Biochemist: The target is a helix-turn-helix protein from Hyphomicrobiales: MDIQQRVGQNIKSARTAAGLSQWQLVARIEALAEDTGVDQSYLSGLEAGRRNPTLQTLWLVAQALGVPLTQITDDGAIQAPG

The starting binder is an antibody Fv: VH: QVQLTESGPGLVAPSQSLSITCTVSGFKLTFASIHWVRQPPGKGLEWLVVIWQDGDTSYNSALKSRLSISKDNSKSQVFLKMNSLQTDDTAMYYCARITQTDYWGQGTTLTVSS VL: DIELTQSPATLSVTPGDSVSLSCRASQSVEASLHWYQQKSHESPRLLIKYVELRHSGIPSRFSGSGSGTDFTLSINSVETEDFGMYFCQQGFDTTYTFGGGTKLEIK

Predicted structure:
């Protein structure tokens, strides 16, 4: 599982835990900042691991979800093979 | 003030390639998506392509083989290219922000005629 | 790509009439359905986003409803400035589509 897939799964997990549809999450992002380029089509691809988002996009998503950015970027497996 | 302005060749011959530039101001391309939409004379709107803030793209599947989109974030410019023009590609071409808002350029007319 | 079919193609009304415009999608677009108005020689104008949310500055006589594959734009008491073209647009997943449009014209 690559990092785009892992971040996408983390976003989807946080969104569903908050009880939000994709469009409801988009609406929250719009409340934080106008004209973000994050619509439902973009968010769908992001959750599916098809996007390589900017840091700014990830930060907006984390704020809209009410979670720390580190929860969204958590790679889960990388602690040290060494 | 958000502004989008299209600039293109106006008249081209069939089989040639189109290049249109959308120049934006009032926002950064790293924060927004830009769409291209065309409208043939007297007809409806046809979505062509989007380029998202991160540079990812999506194309109208019927036109994908002839279209490409790119951008230069530092120059605030988005570029549309279309190959193998035919007379039915004659249309008004708009660049627009259509996801959370409705900022549209005034459009630029392309006529494909021999 | 998802097709959007608008009906009727043309709707002739008198100012003051209330009207409904239909948009059908070839597959579910959930709530990712938007409505635009376009007057002669103008760029399109966003009216309704996400089925029912009016864009800033849009009069309350415009409303939207529906879900999934069937959507309606309603105009309560049409005013003379409302005549023109109306397009639905979907942006559900990956691609975007406009409907063929409904022309609202004075009877």
């Amino acid at each position: 599982m690559d990092i785009q897939q892992r971040v996408g799964q983390n976003i989807k997990s946080a969104r569903t835990a908050a009880g939000l549809s994709q469009w409801q999450l988009v609406a929250r992002i719009e409340a934080l900042a106008e004209d973000t380029g994050v619509d439902q089509s973009y968010l769908s691809g992001l959750e599916a691991g098809r996007r390589n988002p900017t840091l700014q996009t990830l930060w907006l998503v984390a704020q809209a979800l009410g979670v720390p950015l580190t929860q969204i970027t958590d790679d889960g497996a990388i602690q040290a093979p060494g | 003030q958000v502004q989008l302005t299209e600039s293109g060749p106006g008249l081209v011959a069939p089989s040639q390639s189109l290049s249109i530039t959308c120049t934006v101001s009032g926002f950064k391309l790293t924060f927004a998506s830009i769409h291209w939409v065309r409208q043939p004379p007297g007809k409806g709107l046809e979505w062509l392509v989007v380029i998202w803030q991160d540079g990812d793209t999506s194309y109208n599947s019927a036109l994908k083989s002839r279209l490409s989109i790119s951008k230069d974030n530092s120059k605030s410019q988005v570029f549309l290219k279309m190959n193998s023009l035919q007379t039915d590609d004659t249309a008004m071409y708009y660049c627009a922000r259509i996801t959370q808002t409705d900022y549209w350029g005034q459009g630029t007319t392309l006529t494909v005629s021999s | 790509d998802i097709e959007l079919t608008q009906s009727p193609a043309t709707l002739s009304v008198t100012p003051g009439d209330s009207v409904s415009l239909s948009c059908r999608a070839s597959q579910s677009v959930e709530a990712s359905l938007h409505w635009y108005q376009q007057k002669s020689h103008e760029s399109p104008r966003l009216l309704i986003k996400y089925v029912e949310l009016r864009h800033s500055g849009i009069p309350s006589r415009f409303s939207g409803s529906g879900s999934g594959t069937d959507f309606t734009l309603s105009i309560n008491s049409v005013e003379t400035e409302d005549f023109g073209m109306y397009f639905c647009q979907q942006g559900f997943d990956t691609t975007y589509t406009f409907g063929g449009g409904t022309k609202l014209e004075i009877k």

How does it sit?

Structural biologist: All structures and binding outcomes here are computed, not measured. H: and L: mark the heavy and light chains, each numbered sequentially, and unprefixed residues are the target's. Heavy CDR2 lies against Y42 and R51, while heavy CDR3 meets E30 and the acidic loop from D35 to D39. The light chain covers helical W23, V26, Q40 and S41. This design is our first template.

Biochemist: Could H:F31D, H:D56E and H:T99I boost binding?

Structural biologist: No, predicted binding falls sharply. H:F31 rested against Q56, whereas aspartate only grazes the acidic loop. The longer H:E56 still touches R51 but loses the salt bridge, and H:I99 has little of threonine's contact with D39. Any of these could contribute.

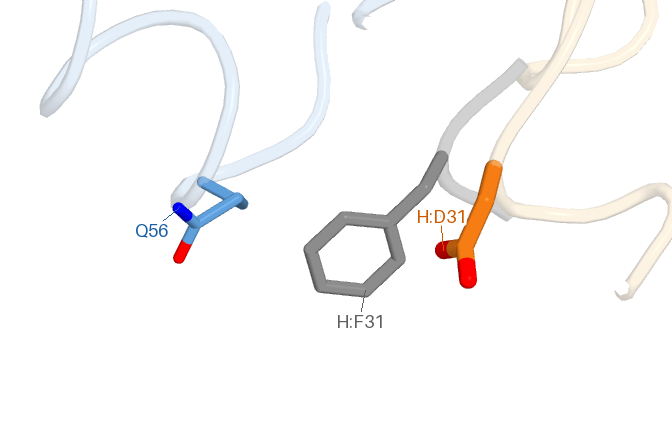
H:F31D near Q56, with the old side chain gray, the new one orange and target residues blue. Here and below, any dashes link polar atoms that lie close in one sampled model; the discussion ignores those that don't recur across predictions.

Biochemist: How would you describe the impact of H:D54W, L:F92S and L:T94Y?

Structural biologist: Negative, the predictions say. Tryptophan lies against Y42 without aspartate's hydrogen bond to it. L:S92 still touches Q40, and L:Y94 moves from S41 toward S44 and R50. The pose shifts, perhaps to accommodate the larger rings, and the H:D56 salt bridge with R51 breaks.

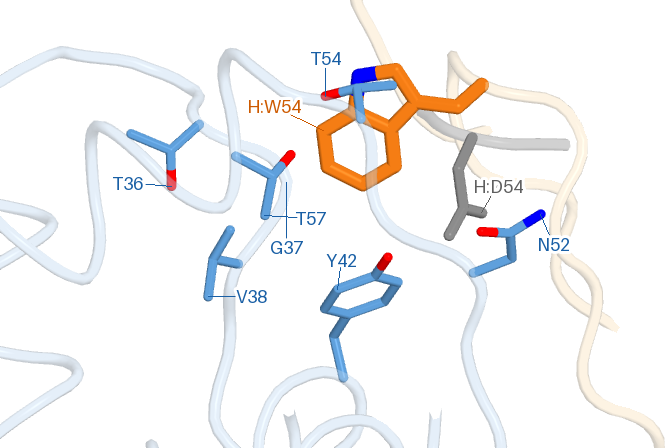
H:D54W with G37, Y42, N52 and T54.

Biochemist: Does a design with L:S32F and L:T95L lose or gain affinity?

Structural biologist: It is predicted to lose affinity. Phenylalanine touches Q40 but cannot replace serine's hydrogen bond, and the bonds from L:E30 to Q40 and L:G91 to S41 also vanish. L:95 hardly contacts the target either way, so I suspect the ring disturbs this polar patch.

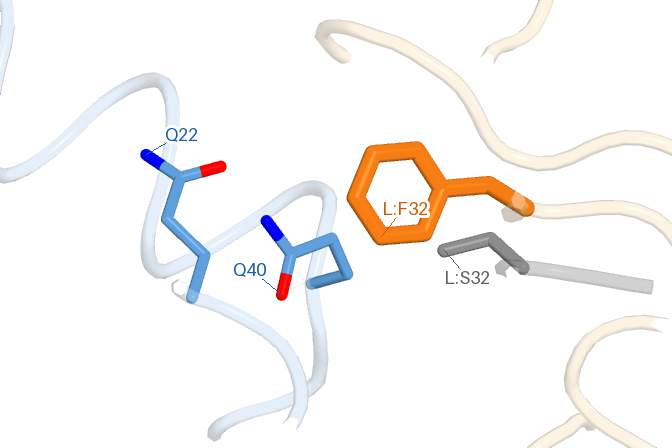
L:S32F beside Q22 and Q40.

Biochemist: Will H:Q100R and L:Y96K let the binder engage more strongly?

Structural biologist: Yes, more strongly in the model, and this becomes the template. L:Y96 hydrogen-bonded to D39; lysine forms a salt bridge there and a hydrogen bond to S41. H:R100 stays against E30 but gives up glutamine's bonds to the G37 and V38 backbone. Positive charge plausibly suits this acidic surface, though neither mutation is tested alone.

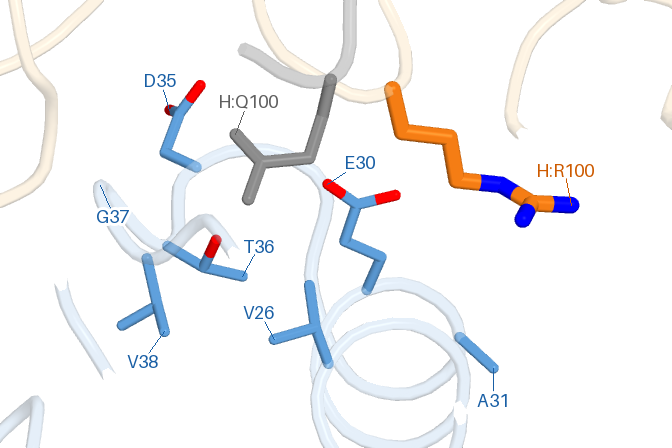
H:Q100R with E30, D35, G37 and V38.

Biochemist: Could H:D54S and H:D56P strengthen binding?

Structural biologist: No, predicted binding drops steeply. The aspartates supplied a hydrogen bond to Y42 and a salt bridge to R51. Both charges go, and proline constrains the backbone. The model cannot place this design reliably, so its new contacts are unknown.

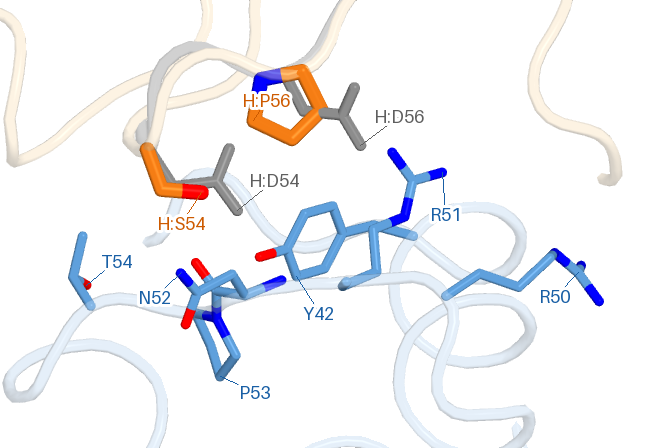
H:D54S and H:D56P overlaid on the template's pose, near Y42 and R51.

Biochemist: What is the impact of H:I98T and L:T94D?

Structural biologist: Positive, by prediction, so both join the template. L:T94 simply leaned on S41, while aspartate hydrogen-bonds to it and pairs with R51, giving that arginine a second acidic partner. That seems the likelier cause, since H:98 makes no consistent target contact, but an indirect effect remains possible.

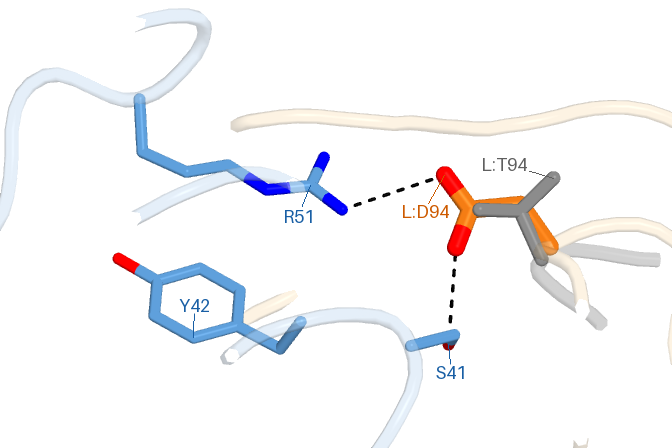
L:T94D with S41, Y42 and R51.

Biochemist: Is affinity lost or gained with H:F27I and H:D54Y?

Structural biologist: The predicted loss is large. H:F27 only brushed D35, whereas H:D54 hydrogen-bonded to Y42. Tyrosine might crowd that site, or isoleucine might unsettle CDR1, but no trustworthy pose emerges to tell us.

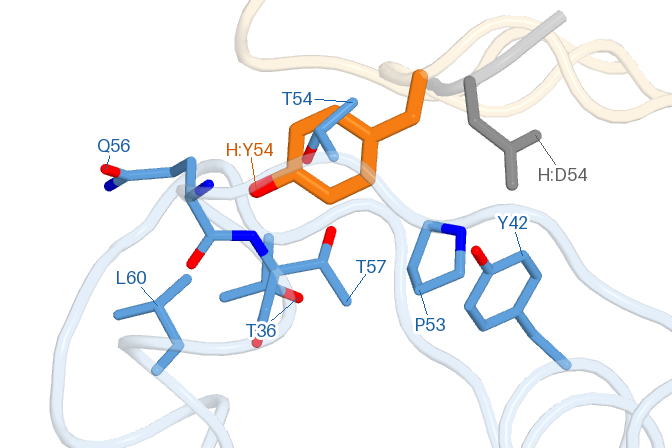
H:D54Y overlaid on the template's pose, near Y42, T54 and T57.

Biochemist: Will H:F31L and H:D54L tighten the interaction?

Structural biologist: No, it is modelled as much weaker. H:F31 touched Q56 and made backbone hydrogen bonds with T36 and G37; leucine merely skims them. H:L54 leaves Y42 for N52, P53 and T54. Greasy contacts seem a poor substitute for those bonds.

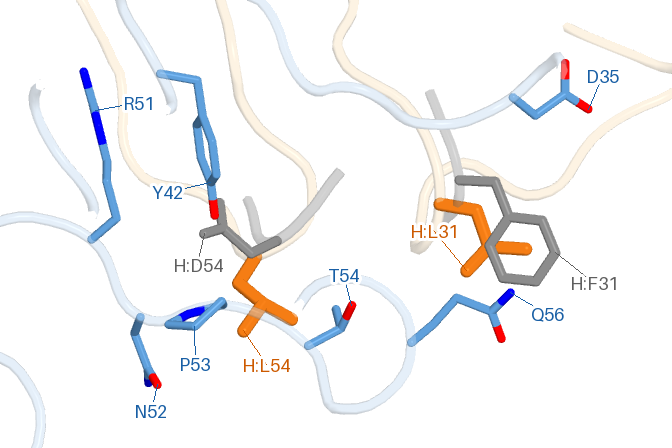
H:D54L and H:F31L with Y42, N52, P53, T54 and Q56.

Biochemist: Could H:T99G, L:A31H and L:D93A improve binding?

Structural biologist: Yes, predicted binding improves, and all three enter the template. Histidine sits against W23 as alanine did, and H:99 and L:93 remain marginal contacts. However, H:R100 gains a salt bridge with E34. Neighbouring glycine may let the loop adjust, though the credit cannot be assigned.

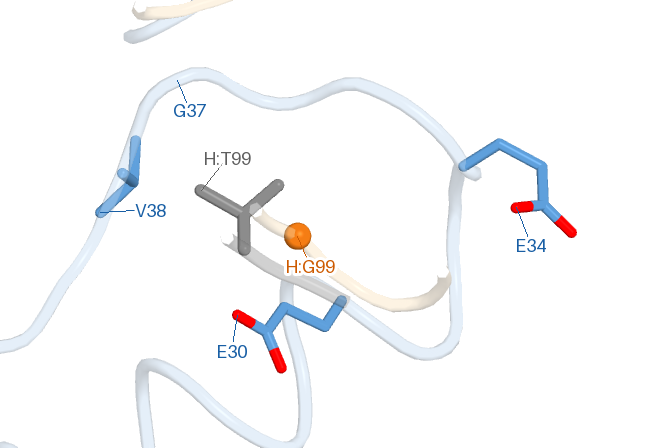
H:T99G with E30, E34, G37 and V38.

Biochemist: How would you describe the effect of H:F31L, H:D56P and H:R100Y?

Structural biologist: The computed effect is negative. Leucine keeps Q56 but loses the backbone bonds to T36 and G37. Proline cannot pair with R51, and tyrosine lies against E30 without arginine's bridge to E34. The cause may be shared.

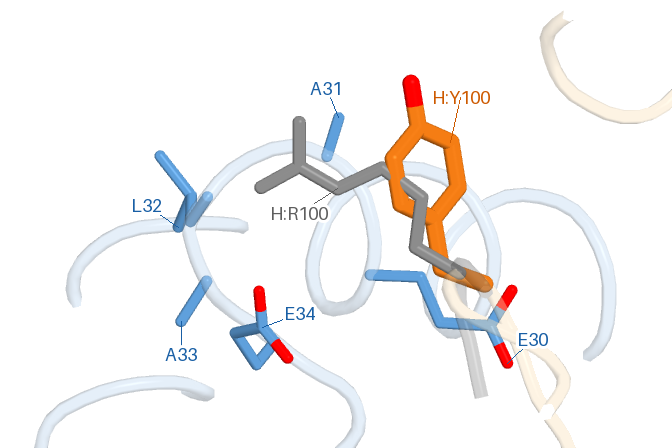
H:R100Y near E30 and E34.

Biochemist: Do H:T30A, H:R100L and L:F92W lose or gain affinity?

Structural biologist: Neither, as predicted, so the template stays. H:30 was peripheral, and tryptophan covers Q40 as phenylalanine did. Leucine touches E30 but gives up the E34 salt bridge. That bridge may be dispensable, or new contacts, including L:Y50 with Q40, may compensate.

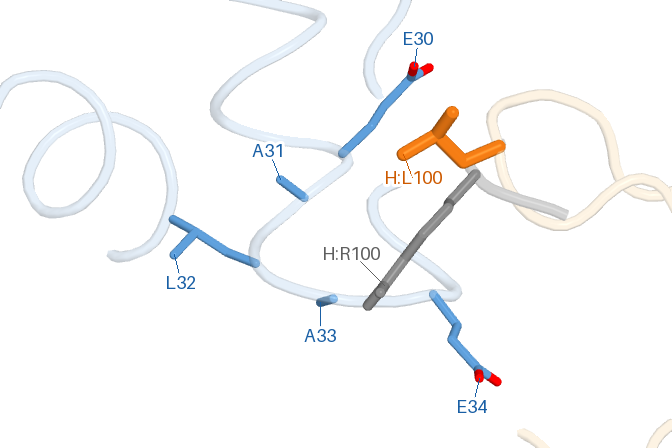
H:R100L near E30 and E34.

Biochemist: Will H:F31M, H:A32D and H:D56Y make it engage more strongly?

Structural biologist: No, less strongly in the prediction. Methionine retains Q56 without the backbone bonds, and tyrosine touches R51 without a salt bridge. H:D32 gains a bond to the G37 backbone but sits against D35, where like charges may repel. H:R100 and H:T101 also lose their bonds to E34.

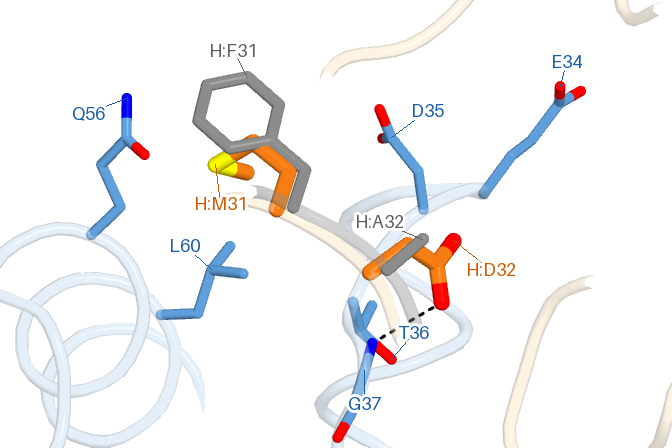
H:F31M and H:A32D with D35, T36, G37 and Q56.

Biochemist: Could L:Y50A and L:F92Y boost binding?

Structural biologist: No, predicted binding stays about level, and the template stands. Alanine gives up most of tyrosine's packing against W23 and V26, while L:Y92 preserves the Q40 contact. The contacts don't explain why that loss costs so little.

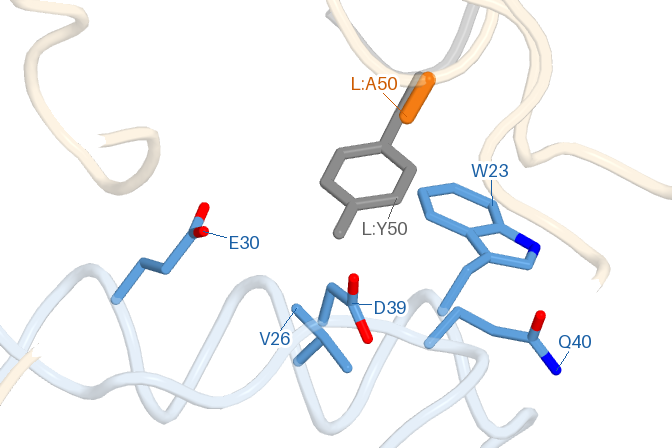
L:Y50A near W23 and V26.

Biochemist: What impact do H:D54S, H:R100T and L:G91P have?

Structural biologist: A strongly negative one, by prediction. Yet serine keeps the Y42 hydrogen bond, threonine keeps the bond to the E30 backbone, and L:91 remains a light contact. The E34 salt bridge and H:T101's bond to E34 disappear, but they also did with H:R100L, without net cost. Losing the H:54 charge or straining light CDR3 with proline might matter more.

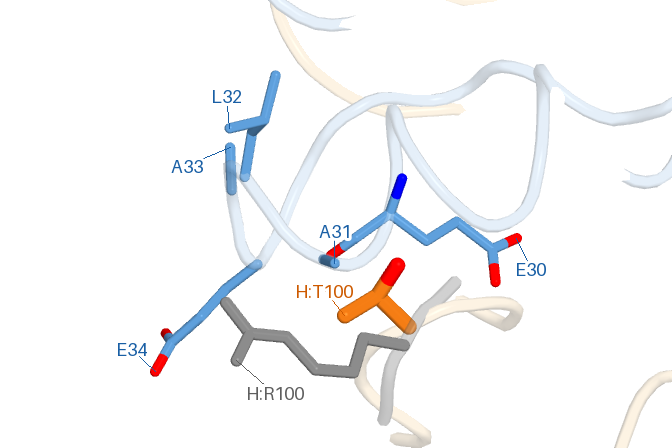
H:R100T near E30 and E34.

Biochemist: Does affinity fall or rise with H:S33N and L:D94G?

Structural biologist: It is expected to fall. Asparagine makes fuller contact with G37 than serine did, but glycine surrenders both the S41 hydrogen bond and the R51 salt bridge. That fits a useful role for L:D94, although H:S33N could contribute.

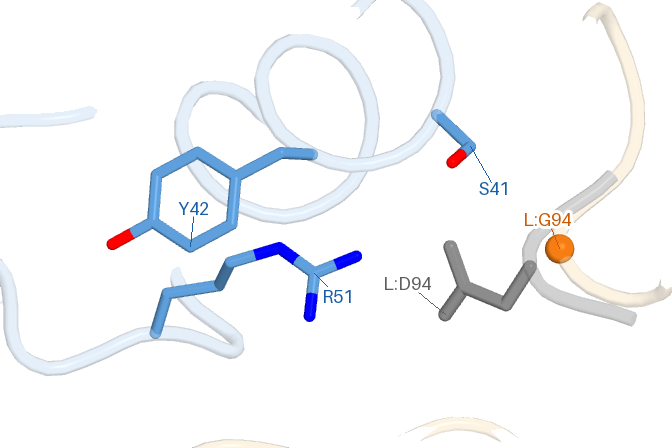
L:D94G with S41, Y42 and R51.

Biochemist: Which design is best overall?

Structural biologist: The template carrying H:I98T, H:T99G, H:Q100R, L:A31H, L:D93A, L:T94D and L:Y96K. It is predicted to bind far better than the start, with a confidently modelled interface: VH: QVQLTESGPGLVAPSQSLSITCTVSGFKLTFASIHWVRQPPGKGLEWLVVIWQDGDTSYNSALKSRLSISKDNSKSQVFLKMNSLQTDDTAMYYCARTGRTDYWGQGTTLTVSS VL: DIELTQSPATLSVTPGDSVSLSCRASQSVEHSLHWYQQKSHESPRLLIKYVELRHSGIPSRFSGSGSGTDFTLSINSVETEDFGMYFCQQGFADTKTFGGGTKLEIK

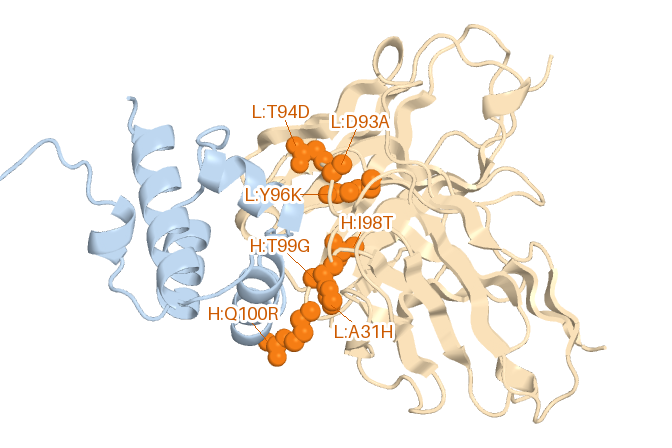
The final complex, with the target pale blue, the binder pale orange and side chains that differ from the start as orange spheres.

Biochemist: So what does this target want from a binder?

Structural biologist: The predictions favor matched charges: aspartates at H:56 and L:94 for R51, and lysines at L:96 for D39 and L:49 for E30. They also favor H:D54 against Y42, H:F31 against Q56 and the T36–G37 backbone, and a small polar L:32 near Q40. Arginine suits H:100 beside E34, though leucine appears tolerable. L:92 accepts different aromatics, and L:50 seems not to need its ring.

Avoid replacing H:F31, H:D54, H:D56 or L:D94, since every design that does so is predicted to bind worse, even with glutamate at H:56. Because the mutations come in groups, each single-position preference remains an inference.